A cysteine, the only one in the target, lay on a strand in the binding site, among hydrophobic side chains and near loops carrying serines and acidic residues. The target was immunity protein 51 of a polymorphic toxin system from Actinomycetes, and the binder was a nanobody.

Target sequence: MVTEADFAAFTAVSLVQGSTSNSVIFSPGGSTDRHTLGVFAEAGLEGGGYDWQGAVHALALDRDEDLPNRFRFDSEAGMFCAYGTDLAALHAVAGLVEELIADEALLRASLVKAGEKDLLD

Starting nanobody: QVQLVESGGGLVQAGGSLRLSCGASGTIFNIIYMGWYRQASGKQRELVASIVNNGKTDYADSVKGRFTISRDNAKNTVYLQMNSLKPEDTAVYYCKAFYHDDGSIGSYWGQGTQVTVSS

Computed backbone of the complex, before any changes:
Amino acid sequence: MVTEADFAAFTAVSLVQGSTSNSVIFSPGGSTDRHTLGVFAEAGLEGGGYDWQGAVHALALDRDEDLPNRFRFDSEAGMFCAYGTDLAALHAVAGLVEELIADEALLRASLVKAGEKDLLD
Amino acid sequence: QVQLVESGGGLVQAGGSLRLSCGASGTIFNIIYMGWYRQASGKQRELVASIVNNGKTDYADSVKGRFTISRDNAKNTVYLQMNSLKPEDTAVYYCKAFYHDDGSIGSYWGQGTQVTVSS
């Protein structure tokens, strides 16, 4: 069973508690992910929260088509956000963000897929 | 409705210290992230320091060991203690807050406060 403690190892992503659900948040442009801005720029994107949402959404569908049904996105220009009550789903989402930060080729491929699936904007 | 107000900026000689404050006005629920960003003339805005409500912090490499972010949850106020200031720290410093609870979302910026470090 996934617990809040299982999120402690993530570097860029944080789990935070809300009133009735939990949120996975990530503020793009910090020290952990600044190296990815060039990848977004190649795609004509600023690399904000909506752009990260699109990349994560596309990767999630490739990995587990049901995963996006187990949480909700609620991103904005300056913040990636996924929320829900299923900690295992949120942990998987957090992991996808961390993979995309660590692997620019994967991020590039996921942005192409996000564009093809109309998940950007 | 949340408004962020920065204070504490000004002119200081290299090696000096400043303490920035950012207070949130209004009724505030679930501010889950607060941070300081800066923008030098002709440059892009960059993260300086951030704090999540679980205590996790992040710092730009250029300020590690010199700047400290802290938060007073009771006052919904974030602070940036800036020590050993350098001319390169000259910029407008902006406060940011992010609020989210069950589909109710807000991202707020302050108007900025100028920090000028003279050599």

All structures and binding outcomes here were computed, and none was measured. Residues are numbered sequentially along each chain, not by an antibody scheme, and every mutation was in the binder.

## Mutant 1: Ile32 and His100

Ile32 to Phe in CDR1 was paired with His100 to Phe in CDR3. The isoleucine had rested on target Val16 and Ile25, while the histidine hydrogen-bonded to target Ser23 and Asp74 and lay against Cys81 and Tyr83. The mutant ranked worse than the starting design, which remained the current lead.

Phe32 kept the same partners, but Phe100 shifted to target Val16, Gln17, Gly18 and Ser23, and binder Asp101 and Asp102 each lost a hydrogen bond. Together, the two rings may have displaced CDR3.

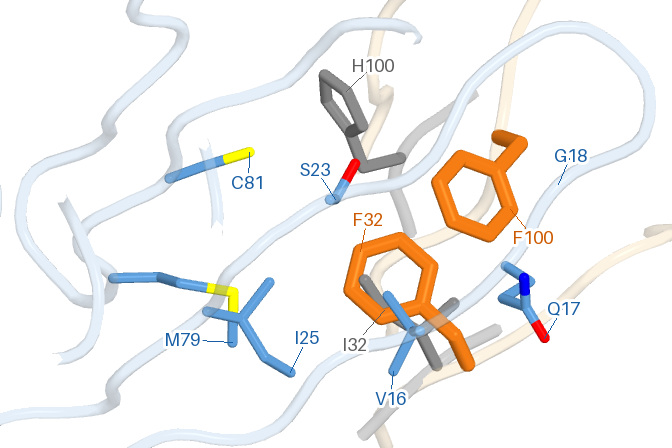
His100 to Phe and Ile32 to Phe, with old side chains gray, new ones orange, and target residues including Val16, Ser23 and Ile25 blue. Throughout, dashed lines are the polar contacts of just the one model drawn; a bond that most other predictions lack is treated as absent in the text.

## Mutant 2: Ile32 and Lys56

Ile32 to Met changed the same hydrophobic contact, and Lys56 to Phe replaced a CDR2 residue hydrogen-bonded to the target backbone at Phe10, Thr11 and Val13. By the model, this mutant was far less likely to bind. It could not be placed reliably, perhaps because a phenyl ring cannot donate hydrogen bonds to backbone carbonyls as lysine does.

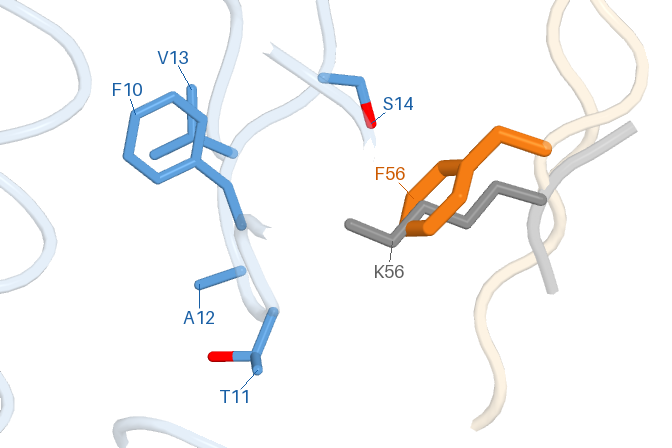
Lys56 to Phe beside target Phe10, Thr11 and Val13.

## Mutant 3: Asp58 and Gly106

Asp58 to Thr altered a CDR2 hydrogen-bond partner of target Ser31, and Gly106 to Asp altered a CDR3 residue that grazed target Glu76. The pair ranked far worse, with no dependable binding arrangement. Threonine may have suited Ser31 poorly, or the new carboxylate may have repelled Glu76.

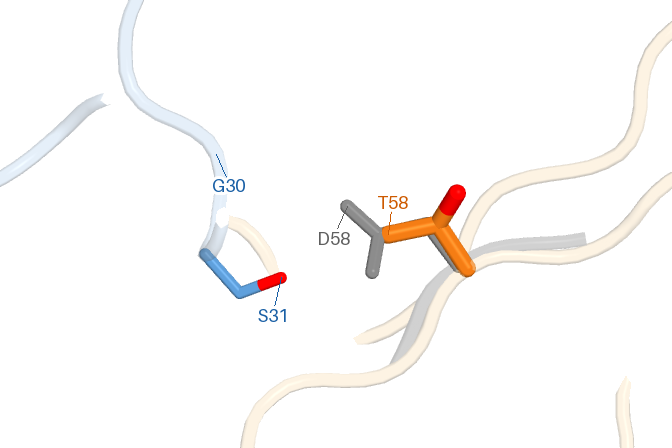
Asp58 to Thr, laid onto the earlier design's pose, near target Gly30 and Ser31.

## Mutant 4: Ser104 and Ile105

In CDR3, Ser104 to Thr accompanied Ile105 to Ala. The serine had brushed target Asp74, and the isoleucine had leaned on Asp74 and Glu76. The ranking was essentially unchanged, and the starting design was kept. Both new residues made only light contact, suggesting that isoleucine's bulk had contributed little against these acidic residues.

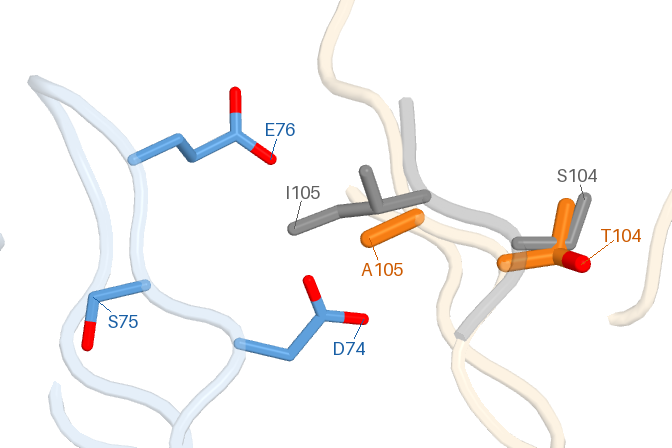
Ile105 to Ala and Ser104 to Thr beside target Asp74, Ser75 and Glu76.

## Mutant 5: Gly103 and Ser107

Gly103 to Asp added a charge where the binder skimmed target Asp74 and Tyr83, while Ser107 to Gly replaced a residue hydrogen-bonded to target Glu76. The mutant was predicted to bind more weakly, and its placement was uncertain. Repulsion from Asp74 and loss of the serine hydroxyl were both plausible causes.

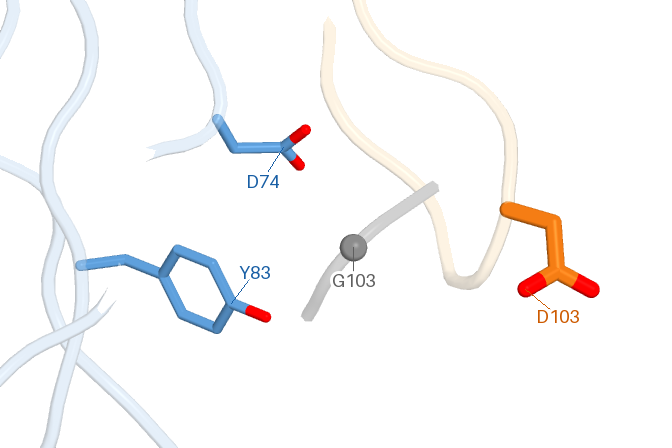
Gly103 to Asp, superimposed on the earlier design's pose, with target Asp74 and Tyr83.

## Mutant 6: Tyr33 and Asp101

Tyr33 to Asn came with Asp101 to Asn. The tyrosine had covered target Ser27 and Met79, and the aspartate had hydrogen-bonded to the backbone and side chain of target Ser19. Predicted binding was far weaker, and no trustworthy complex emerged. Asparagine probably offered too little surface to replace the ring, and it is also a poorer hydrogen-bond acceptor than aspartate.

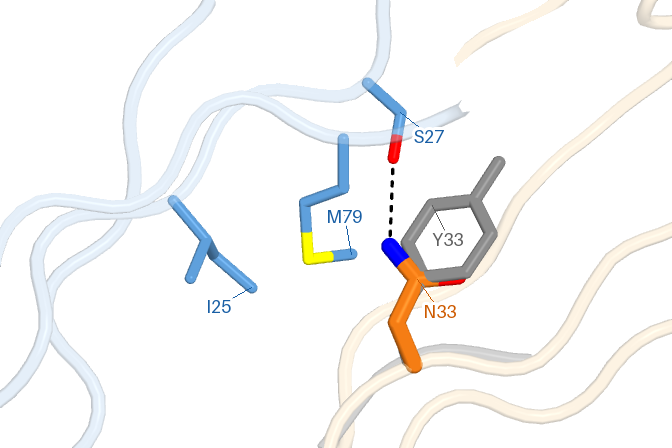
Tyr33 to Asn with target Ile25, Ser27 and Met79.

## Mutant 7: Asn54 and Ser104

Asn54 to Asp and Ser104 to His changed two residues in marginal contact, the first with target Ser14 and Leu15, the second with target Asp74. This mutant ranked far better and became the current lead, carrying both mutations forward.

Asp54 hydrogen-bonded to target Ser14, and the backbone of His104 to target Asp74. Binder Asn30 gained a bond to the target backbone at Gln17, although binder Lys56 lost those at Thr11 and Val13. Turning loose contacts into hydrogen bonds probably helped, but neither mutation could be credited alone.

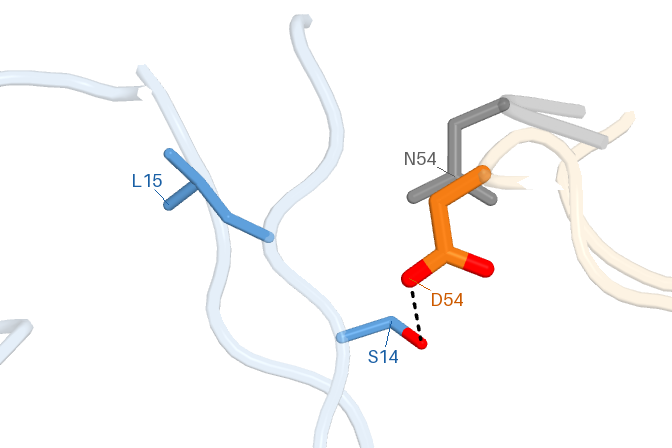
Asn54 to Asp beside target Ser14 and Leu15.

## Mutant 8: Asp102 and His104

Asp102 to Ile was combined with His104 to Asn. The aspartate had hydrogen-bonded to the backbones and hydroxyls of target Thr20 and Ser21, and the histidine's backbone to target Asp74. The model judged binding less likely than for the current lead.

Ile102 lay against target Tyr83 instead, and Asn104 held no lasting contact. A hydrocarbon presumably could not replace a carboxylate beside a loop so rich in hydrogen-bond donors.

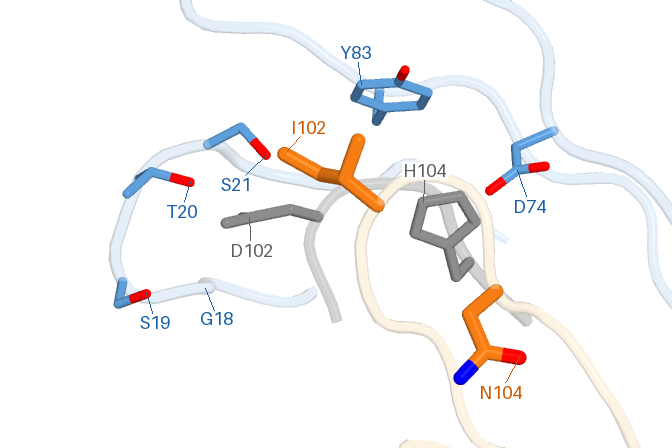
Asp102 to Ile and His104 to Asn with target Thr20, Ser21, Asp74 and Tyr83.

## Mutant 9: Gly103 and Ser107

Gly103 to Ala and Ser107 to Tyr enlarged two CDR3 residues. In the current lead, the glycine only skimmed target Asp74 and Tyr83, and the serine only grazed target Glu76. The result ranked far worse.

Ala103 pressed on Tyr83 and Tyr107 stayed peripheral. Binder Asn30, Asp101 and Asp102 each lost a hydrogen bond, though Asp102 gained another. Even a methyl group may have been enough to nudge the loop.

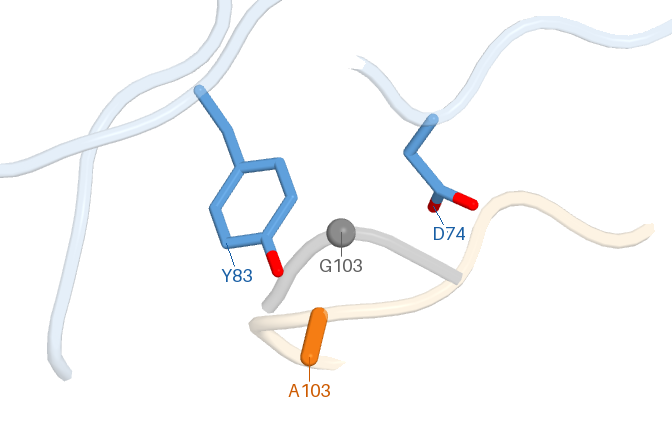
Gly103 to Ala near target Asp74 and Tyr83.

## Mutant 10: Gly103 and Ser107 again

Gly103 to Pro and Ser107 to Gly changed the same lightly touching pair. Binding was predicted to be weaker than for the current lead. Pro103 also met target Tyr83, and despite new contacts nearby, binder Asn30, Lys56 and Asp101 lost hydrogen bonds. Proline's restricted backbone may have suited the loop less well than glycine's.

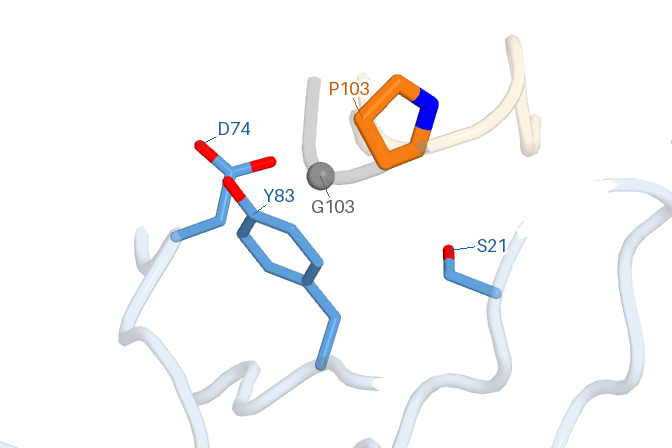
Gly103 to Pro with target Ser21, Asp74 and Tyr83.

## Mutant 11: Lys56 and Tyr59

Lys56 to Tyr and Tyr59 to Leu both fell in CDR2. The lysine had bonded to the backbone of target Phe10 and rested on Thr11, while the tyrosine brushed target Ser31 and Arg34. The mutant was far less likely to bind, by the model, and had no convincing docked position. As in mutant 2, a ring seemed a poor substitute for the flexible, charged lysine, although neither mutant tested that alone.

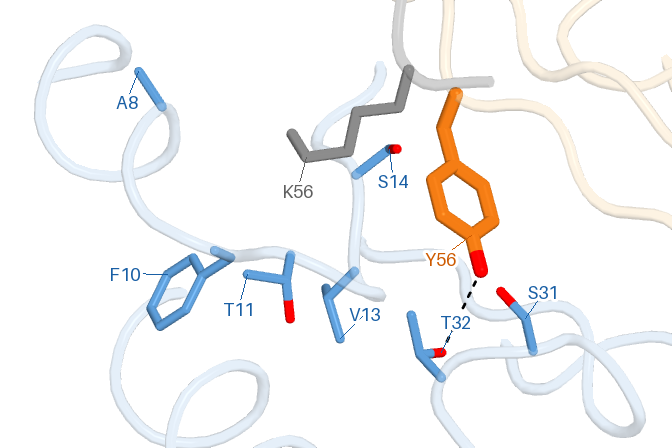
Lys56 to Tyr near target Phe10, Thr11 and Val13.

## Mutant 12: Val52 and Gly103

Val52 to Met lengthened a CDR2 residue in slight contact with target Ser14, Val16 and Ile25, and Gly103 to Val added a branched side chain near target Asp74 and Tyr83. The model predicted much weaker binding.

Met52 reached Ile25, but Val103 found no stable partner, and binder Asn30, Lys56 and Asp101 again lost hydrogen bonds. Such scattered losses suggested that the added bulk changed how the nanobody sat.

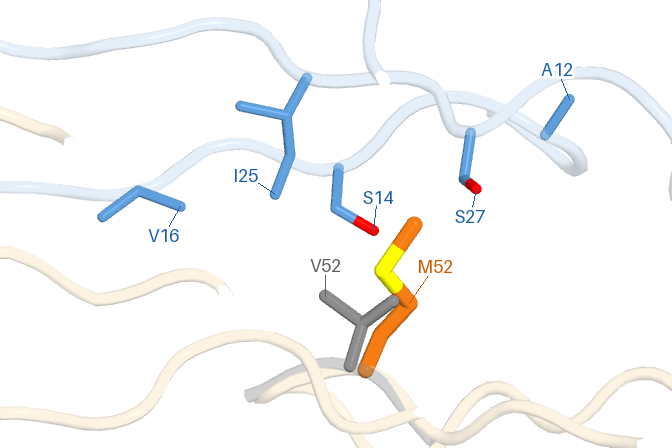
Val52 to Met beside target Ser14, Val16 and Ile25.

## Mutant 13: Phe98 and Ile105

Phe98 to Tyr and Ile105 to Leu were conservative CDR3 changes. Both old residues had lain against target Glu76 and Met79, and the phenylalanine also against Gly78. Predicted to bind more tightly, this mutant became the current lead.

Tyr98 kept the ring's contacts and added a hydrogen bond to target Glu76. Leu105 spread onto target Asp74 and Ser75 and bonded to Asp74 through its backbone. These additions apparently outweighed a bond lost between binder Asp102 and the backbone of target Thr20.

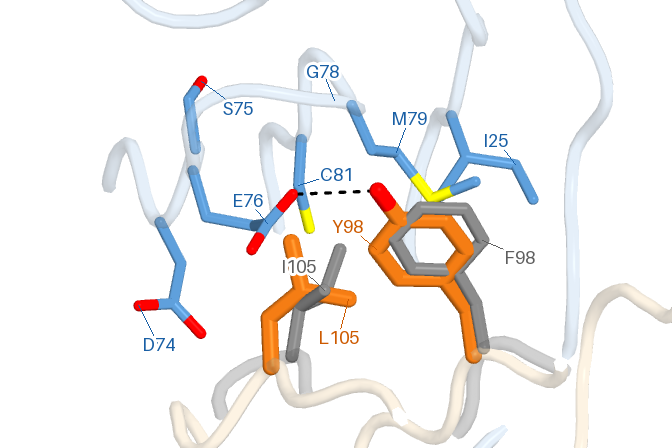
Ile105 to Leu and Phe98 to Tyr with target Asp74, Glu76, Gly78 and Met79.

## Mutant 14: Ile32 and His100

Ile32 to Trp enlarged the residue on target Val16 and Ile25. His100 to Lys replaced the ring that bonded to target Ser23 and Asp74 and covered Cys81 and Tyr83. This combination ranked far worse.

Trp32 kept the same partners, but Lys100 retained only the Ser23 bond, and binder Lys56, Tyr98 and Asp101 lost contacts. Position 100 probably needed a flat ring, though tryptophan's size could also have hurt.

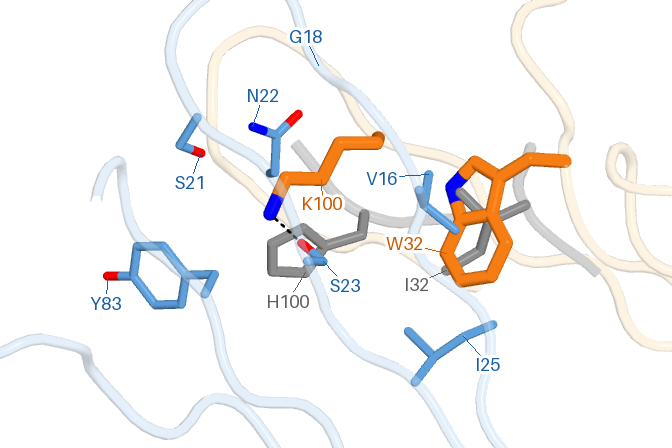
His100 to Lys and Ile32 to Trp near target Val16, Ser23, Ile25 and Tyr83.

## Mutant 15: Ile32 and Leu105

Ile32 to Tyr, at the same hydrophobic patch, was joined by Leu105 to Met, where leucine had spanned target Asp74, Ser75, Glu76 and Met79. The mutant was expected to bind more weakly.

Tyr32 bonded to the backbone of target Gln17 but left Ile25. Met105 kept its backbone bond while shifting toward target Cys81, and binder Tyr98 lost its bond to target Glu76. The new contacts seemingly did not repay those given up.

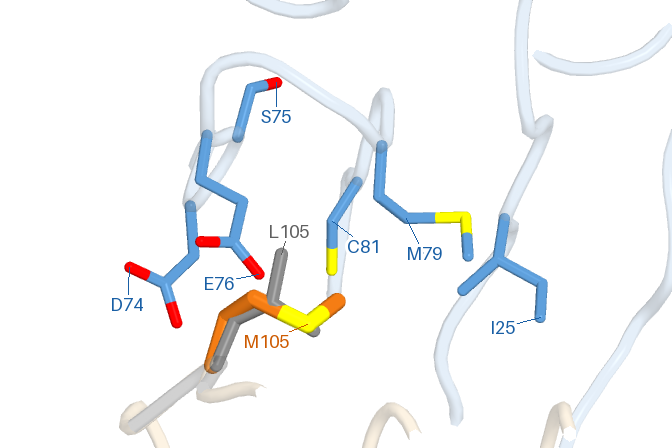
Leu105 to Met with target Asp74, Glu76, Met79 and Cys81.

## Mutant 16: Tyr99 and His100

Tyr99 to Ser was paired with His100 to Phe. The tyrosine had no persistent target contact, while the histidine still engaged target Ser23, Asp74, Cys81 and Tyr83. The mutant ranked better and took over as the current lead.

Ser99 remained out of steady contact. Phe100 gave up histidine's hydrogen bonds but touched target Gln17, Gly18 and Ser23 while keeping Cys81 and Tyr83, and binder Tyr98 and Asp102 gained bonds to the target backbone. In mutant 1, Phe100 had left Cys81 and Tyr83, so its value probably depended on the surrounding binder residues.

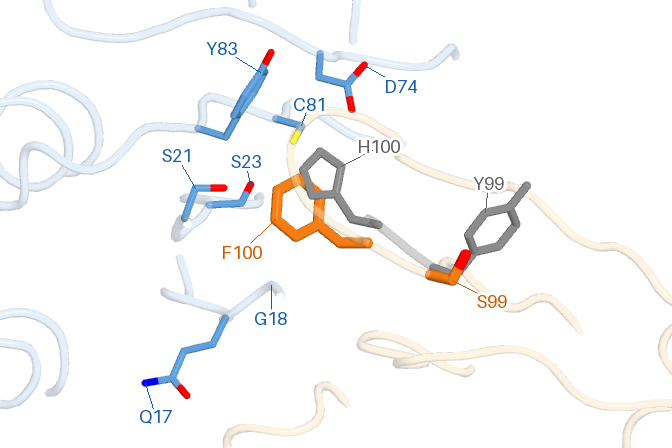
His100 to Phe and Tyr99 to Ser with target Gln17, Gly18, Ser23, Cys81 and Tyr83.

## Mutant 17: Asp54 and Gly103

Asp54 to Asn removed the charge from a hydrogen-bond partner of target Ser14, and Gly103 to Ser changed the residue skimming target Asp74 and Tyr83. By the model, binding became far less likely.

Asn54 still bonded to Ser14, so that contact did not explain the drop. Ser103 leaned on Tyr83, while binder Asn30, Lys56 and Phe100 each lost a contact. A side chain at position 103 may again have disturbed the fit, though the lost charge could also have mattered.

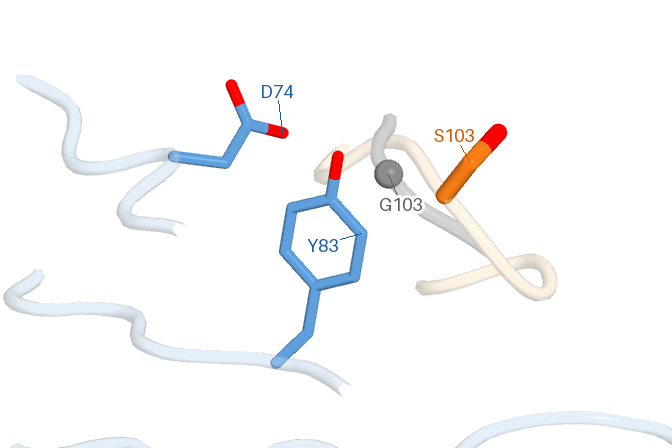
Gly103 to Ser beside target Asp74 and Tyr83.

## What the predictions favored

Mutant 16 was the best design overall and ranked far better than the start. It carried Asn54 to Asp, Phe98 to Tyr, Tyr99 to Ser, His100 to Phe, Ser104 to His and Ile105 to Leu, and its interface was predicted with confidence.

Final nanobody: QVQLVESGGGLVQAGGSLRLSCGASGTIFNIIYMGWYRQASGKQRELVASIVNDGKTDYADSVKGRFTISRDNAKNTVYLQMNSLKPEDTAVYYCKAYSFDDGHLGSYWGQGTQVTVSS

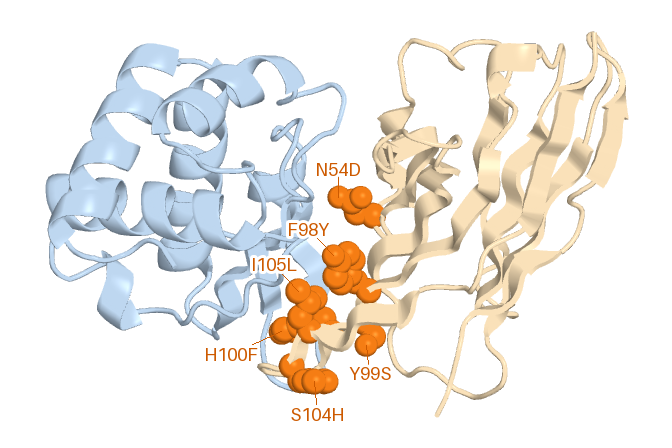
The whole final complex, with the target pale blue, the binder pale orange and side chains that differ from the start as orange spheres.

Because mutations came in pairs, preferences at single positions remained inferences. In CDR3, the predictions favored a ring at 100 over target Cys81 and Tyr83, and a tyrosine at 98 that covered target Met79 and bonded to Glu76. Aspartates at 101 and 102 matched the target loop from Ser19 to Ser21, while binder His104 and Leu105 offered their backbones to target Asp74.

In CDR1, the favored design kept Ile32 on target Val16, Tyr33 on target Ser27 and Met79, and Asn30 bonded to the backbone of target Gln17. CDR2 supplied polar partners, with Asp54, Lys56 and Asp58 meeting target Ser14, the Phe10 backbone and Ser31, respectively. Framework Asp61 added a salt bridge to target Arg34.

The predictions disfavored every mutant with a side chain at binder position 103, a replacement for Ile32 or a ring at 56, as well as those that gave up Asp101 or Asp102. Extra packing generally did not pay when it cost hydrogen bonds across the rest of the interface.